Antibody Fv variants against an HMA domain-containing protein

The target was an HMA domain-containing protein: MKNIILILMVSFLGLSMNAQEVKKNKNAQYTIEVNGNCKQCQKRIQKAALSVSGVKQASWSIETHRLKFILNEEKNTVVNVEKAIAKVGHDTEAVKANINDYDNLHTCCKYER

The starting Fv, with each chain numbered sequentially, was: VH: QVQLQQSGPRLVRPSQTLSLTCAISGDSISKEKYWWSWIRQSPSRGLEWLGRTYVYYRVINDYAVSVKSRITVNPDTSRNQFTLQLNSVTPEDTALYYCARTRGWGGEGPGYFGYWGQGTLVTVSS VL: QSALTQPASVSGSPGQSITISCTGTSSDVGRGNNVSWYQQHPDKAPKVLLYEVNERASGVSSRFSGSKSGNTASLTISGLQAEDQADYHCSSKANVSRWVFGGGTKLTVL

All structures and binding outcomes here were computed, not measured.

1. The first mutant carried heavy-chain Gly107→Arg in CDR-H3, where the glycine had only grazed target Thr31. With this mutation, predicted binding rose sharply over the start, and the mutant became the current lead. The arginine lay against target Tyr30 and formed a salt bridge with target Glu73, probably giving the loop an anchor that glycine could not. The pose shifted too: heavy-chain Trp105 left target Val78, Val79 and Glu82 for Thr31, while heavy-chain Trp35 and Arg52 settled against target Glu93.

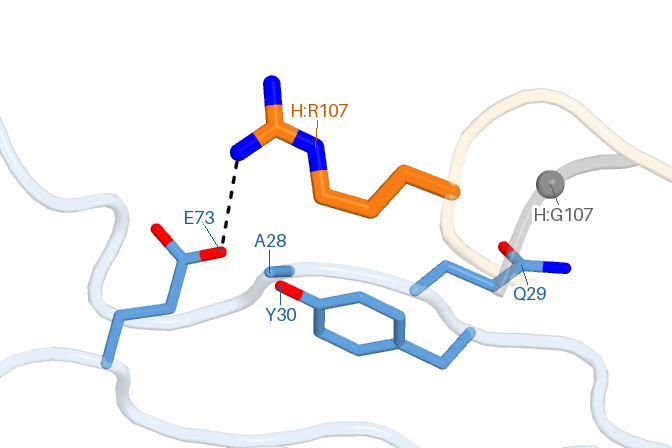
Heavy-chain Gly107→Arg, with the old residue in gray, the new one in orange, and target Ala28, Gln29, Tyr30 and Glu73 in blue. Dashes in these pictures mark polar contacts in a single prediction; the text counts only contacts that most of the models share.

2. Light-chain Asn95→Arg changed a CDR-L3 residue in faint contact with target Glu33, Asn35, Glu112 and Arg113. The prediction was a large step back from the current lead. The arginine merely brushed the two glutamates, and heavy-chain Trp105 slid from target Thr31 and Arg66 toward Tyr30 and Val78. Despite the nearby acids, a long, charged side chain may have fitted poorly here.

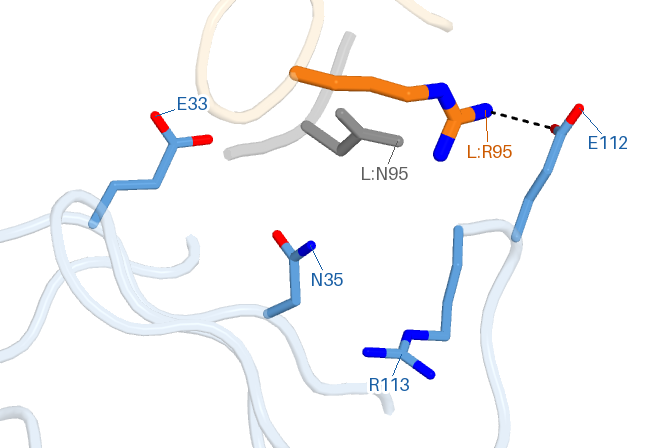
Light-chain Asn95→Arg beside target Glu33, Asn35, Glu112 and Arg113.

3. Heavy-chain Trp105→Glu replaced a CDR-H3 residue that rested on target Thr31, Ile32, Glu33 and Arg66, with hydrogen bonds to Glu33 and, through its own backbone, Glu93. In the model, this looked like a much worse binder than the current lead. No reliable pose emerged. Glutamate probably could not cover the ring's broad footprint, and it would have brought negative charge near two target acids.

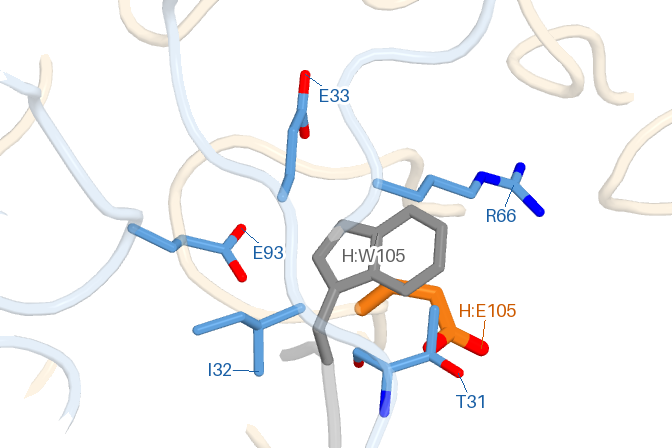
Heavy-chain Trp105→Glu laid onto the earlier pose, with target Thr31, Ile32, Glu33, Arg66 and Glu93.

4. Light-chain Asn95→Ser returned to the asparagine that skimmed target Glu33, Asn35, Glu112 and Arg113. This mutant was predicted to bind far less strongly than the current lead, and it could not be placed with confidence. Since both a larger and a smaller residue fared badly, asparagine may have supported the shape of CDR-L3. Its sparse contacts did not explain the loss.

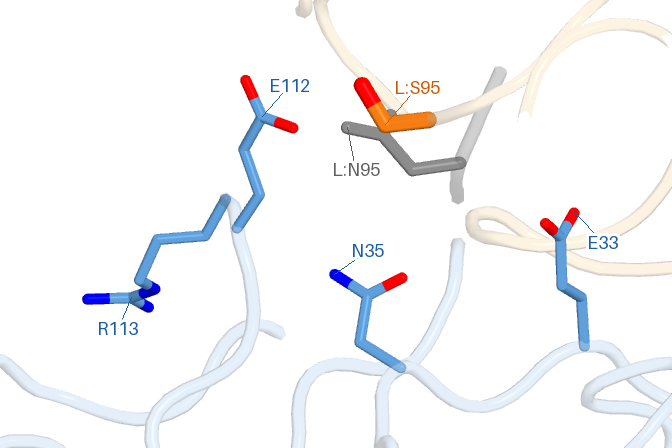
Light-chain Asn95→Ser laid onto the earlier pose, with target Glu33, Asn35, Glu112 and Arg113.

5. Light-chain Arg31→His altered CDR-L1, where the arginine formed a salt bridge with target Glu33, hydrogen-bonded to the backbone of Thr64, and leaned on Thr64 and His65. With histidine in place, computed binding fell far below that of the current lead. The pose was uncertain, leaving it unclear whether lost contacts or an awkward fit of the ring was responsible.

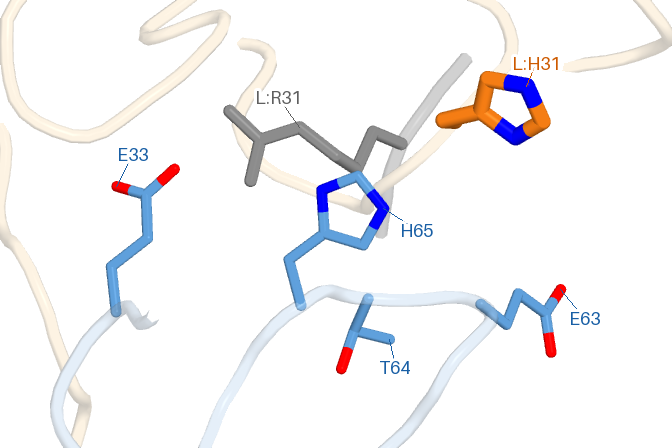
Light-chain Arg31→His near target Glu33, Glu63, Thr64 and His65.

6. Heavy-chain Arg107→Asn exchanged the arginine that lay on target Tyr30 and paired with Glu73. The modelled result was a major regression from the current lead. Asparagine made only glancing contact with target Gln29, Tyr30 and Thr31, and light-chain hydrogen bonds to target Thr64 and Glu33 disappeared. Like glycine, it presumably lacked the reach and charge to engage Glu73.

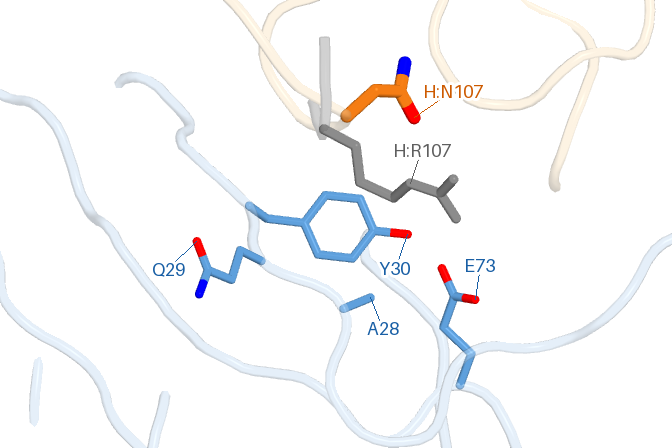
Heavy-chain Arg107→Asn with target Ala28, Gln29, Tyr30 and Glu73.

7. Light-chain Asn33→Phe changed a CDR-L1 residue whose backbone hydrogen-bonded to target Arg66. The mutant looked far weaker than the current lead in the prediction. Phenylalanine sat against target Thr64 in a shifted pose, the bond to Arg66 was gone, and light-chain Arg31 lost its hold on Thr64. The bulky ring appeared to gain its contact by displacing its neighbours.

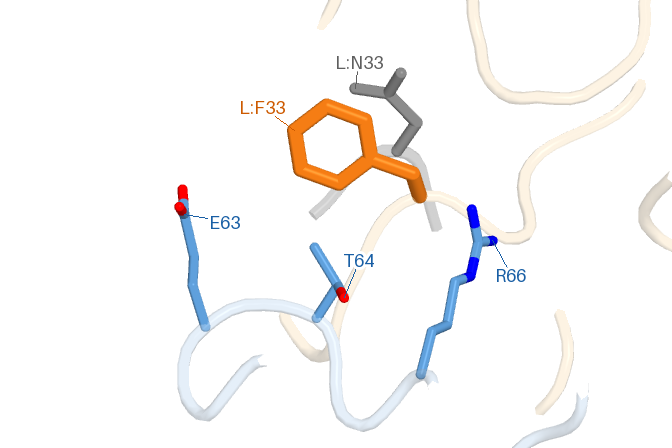
Light-chain Asn33→Phe beside target Glu63, Thr64 and Arg66.

8. Heavy-chain Trp35→Tyr swapped the CDR-H1 ring that rested against target Glu93. The mutant was expected to bind less strongly than the current lead. Tyrosine hydrogen-bonded to Glu93, but the pose moved: heavy-chain Arg52 no longer pressed on that glutamate, and heavy-chain Trp105 returned to target Val78, Val79 and Glu82. The larger tryptophan ring may have steadied the lead's arrangement.

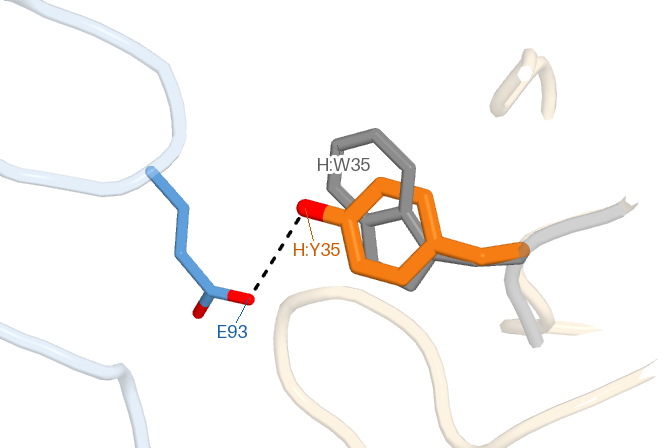
Heavy-chain Trp35→Tyr at target Glu93, with the old binder laid onto the new pose.

9. Heavy-chain Ile60→Val shortened a CDR-H2 side chain that lightly touched target Ala94 and Lys96. Predicted binding went up, and this mutant became the current lead, retaining heavy-chain Arg107. Valine made similarly faint contact with target Glu93, Ala94 and Lys96, so the contacts offered no clear reason for the gain.

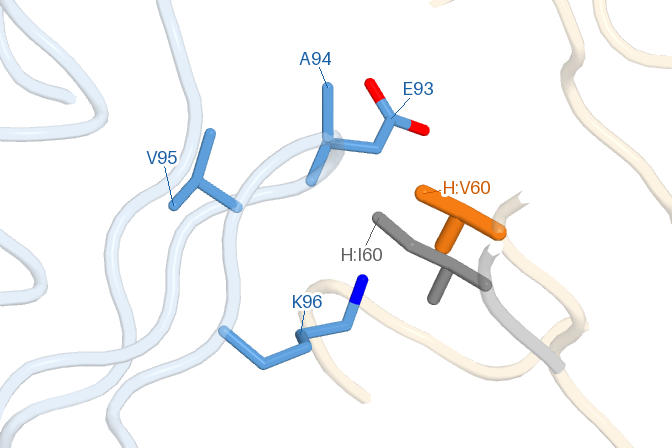
Heavy-chain Ile60→Val with target Glu93, Ala94, Val95 and Lys96.

10. Light-chain Arg31→Asn revisited the arginine that engaged target Glu33, Thr64 and His65. The computed outcome was essentially no change from the current lead, which was kept. Asparagine only brushed target Glu63, Thr64 and His65, but the backbone of light-chain Gly32 gained a hydrogen bond to target Arg66, and heavy-chain Arg107 met target Ala28. These contacts may have compensated for the missing salt bridge.

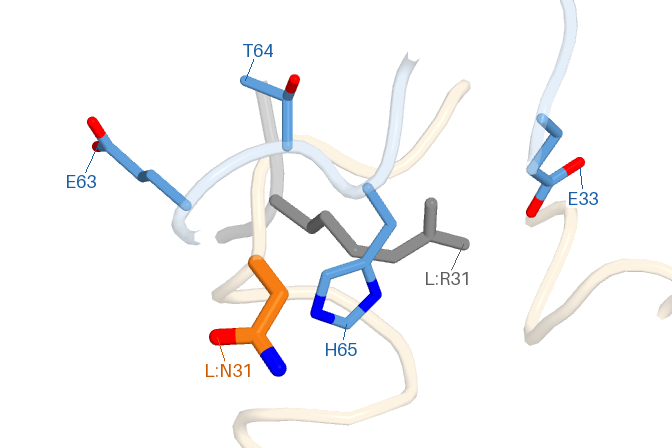
Light-chain Arg31→Asn near target Glu33, Glu63, Thr64 and His65.

11. Heavy-chain Gly109→Met added a side chain at a CDR-H3 position that just reached target Thr31. As modelled, it looked like a worse binder than the current lead. Methionine found no lasting contact with the target, and it may have restricted a loop shape that glycine allowed.

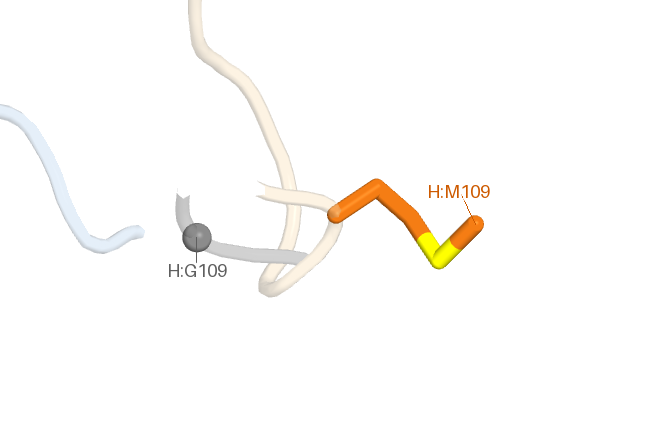
Heavy-chain Gly109→Met, with the old binder laid onto the new pose and no target residue close enough to draw.

12. Light-chain Arg31→Lys kept the positive charge at the position contacting target Glu33, Thr64 and His65. The prediction suggested weaker binding than the current lead. Lysine only grazed target Glu63 and Thr64, and light-chain Val96 lost its backbone hydrogen bond to target Asn35. Because neutral asparagine had been tolerated, charge alone did not seem to decide what suited this position.

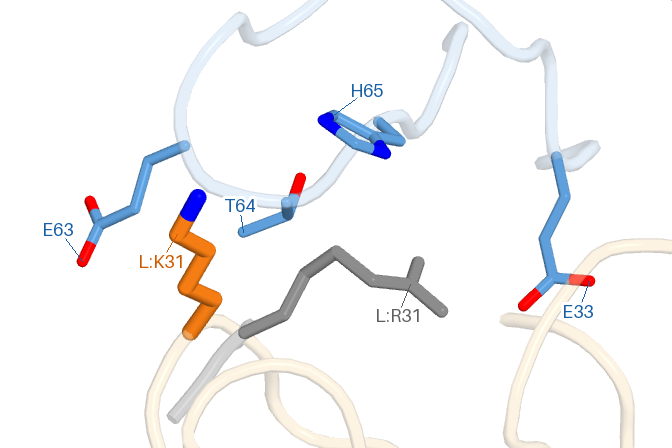
Light-chain Arg31→Lys near target Glu33, Glu63, Thr64 and His65.

13. Heavy-chain Tyr54→Ser replaced a CDR-H2 ring lying against target Ala94. Predicted binding stayed about flat, and the current lead was retained. Serine made no consistent target contact, which suggested that the ring's contact had contributed little.

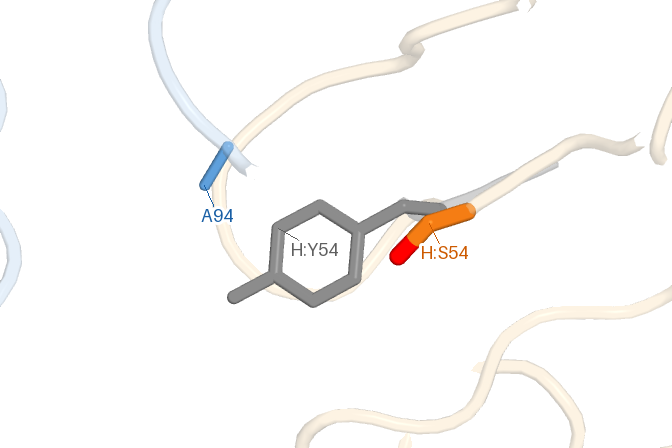
Heavy-chain Tyr54→Ser beside target Ala94.

14. Heavy-chain Lys33→Tyr changed a CDR-H1 residue with no stable contact to the target. The computed result was an improvement, and the mutant took over as the current lead. Tyrosine lightly touched target Tyr30 and Val78. Elsewhere, light-chain Asn95 gained a hydrogen bond to the backbone of target Glu112, and light-chain Val96 closed against target Glu93. An aromatic ring may have suited its largely nonpolar neighbours better than lysine, though the benefit could have been indirect.

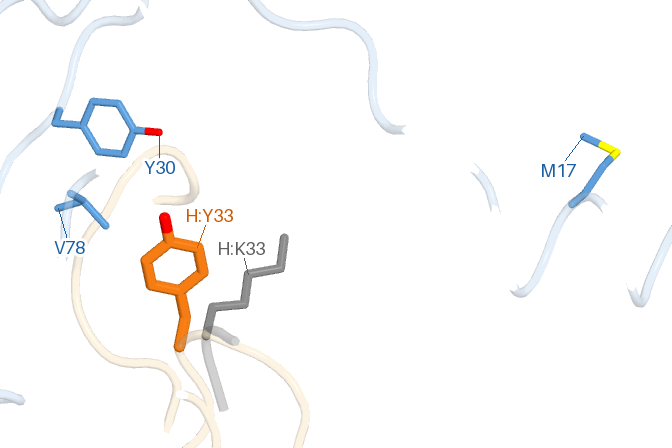
Heavy-chain Lys33→Tyr with target Met17, Tyr30 and Val78.

15. Heavy-chain Arg58→Gly removed a CDR-H2 side chain that had no persistent target contact. The mutant looked neither better nor worse than the current lead in the model, and it was not carried forward. Glycine also stayed clear of the target. Heavy-chain Tyr57 let go of target Lys83 and light-chain Asn95 lost its bond to target Glu112, apparently at little cost.

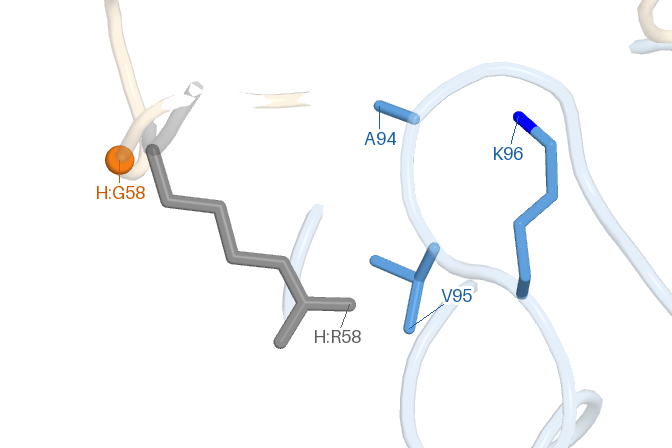
Heavy-chain Arg58→Gly with target Ala94, Val95 and Lys96.

16. Heavy-chain Trp35→Phe altered the tryptophan that now rested on both target Glu93 and Ala94. The mutant was predicted to bind much less strongly than the current lead. Phenylalanine kept only the Glu93 contact, and light-chain Arg31 came away from target Thr64. New contacts from heavy-chain Tyr33 to target Val78 and Glu82, and from light-chain Asn34 to target Glu33, did not make up the difference. As with tyrosine, a single ring seemed too small to replace tryptophan.

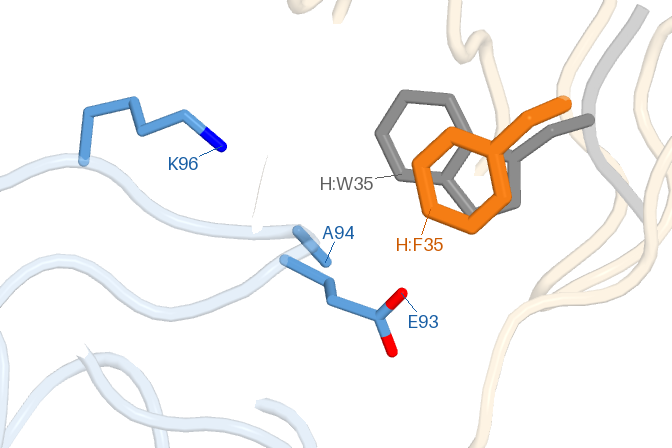
Heavy-chain Trp35→Phe with target Glu93, Ala94 and Lys96.

The best design overall combined heavy-chain Gly107→Arg + Ile60→Val + Lys33→Tyr and was predicted to bind far better than the start, with a confidently modelled interface. Its sequence was: VH: QVQLQQSGPRLVRPSQTLSLTCAISGDSISKEYYWWSWIRQSPSRGLEWLGRTYVYYRVVNDYAVSVKSRITVNPDTSRNQFTLQLNSVTPEDTALYYCARTRGWGREGPGYFGYWGQGTLVTVSS VL: QSALTQPASVSGSPGQSITISCTGTSSDVGRGNNVSWYQQHPDKAPKVLLYEVNERASGVSSRFSGSKSGNTASLTISGLQAEDQADYHCSSKANVSRWVFGGGTKLTVL

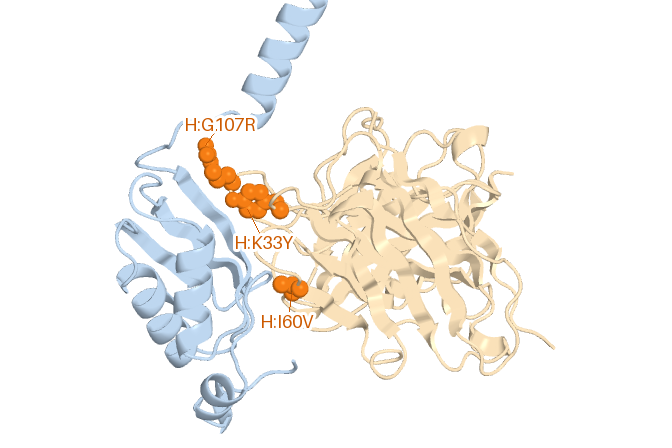
The final complex, with the target in pale blue, the binder in pale orange, and side chains that differ from the start as orange spheres.

In the heavy chain, the predictions favored a long, positive arginine at position 107 to reach target Tyr30 and Glu73. They also favored two broad tryptophan rings: Trp105 across target Thr31, Glu33 and Arg66, and Trp35 against target Glu93 and Ala94. Heavy-chain Val60 and Tyr33 added gains that were harder to explain, while positions 54 and 58 tolerated much smaller residues.

Complementary charges surrounded these anchors in the final model. Heavy-chain Arg52 and Asp62 paired with target Glu93 and Lys96, respectively, light-chain Lys93 with target Glu33 and Glu93, and light-chain Glu52 with target Arg66. Light-chain Val96 nestled between target residues 33–35 and 91–93. None of these binder positions was varied, so their importance remained an inference. Among the light-chain positions tested, the predictions favored asparagine at 33 and 95, and arginine or asparagine at 31.

In the heavy chain, the predictions argued against an acid at 105, short neutral residues at 107, smaller rings at 35 and methionine in place of Gly109. In the light chain, they disfavored a bulky ring at 33, histidine or lysine at 31, and arginine or serine at 95. Neither a conservative swap nor a position with few contacts guaranteed that predicted binding would hold.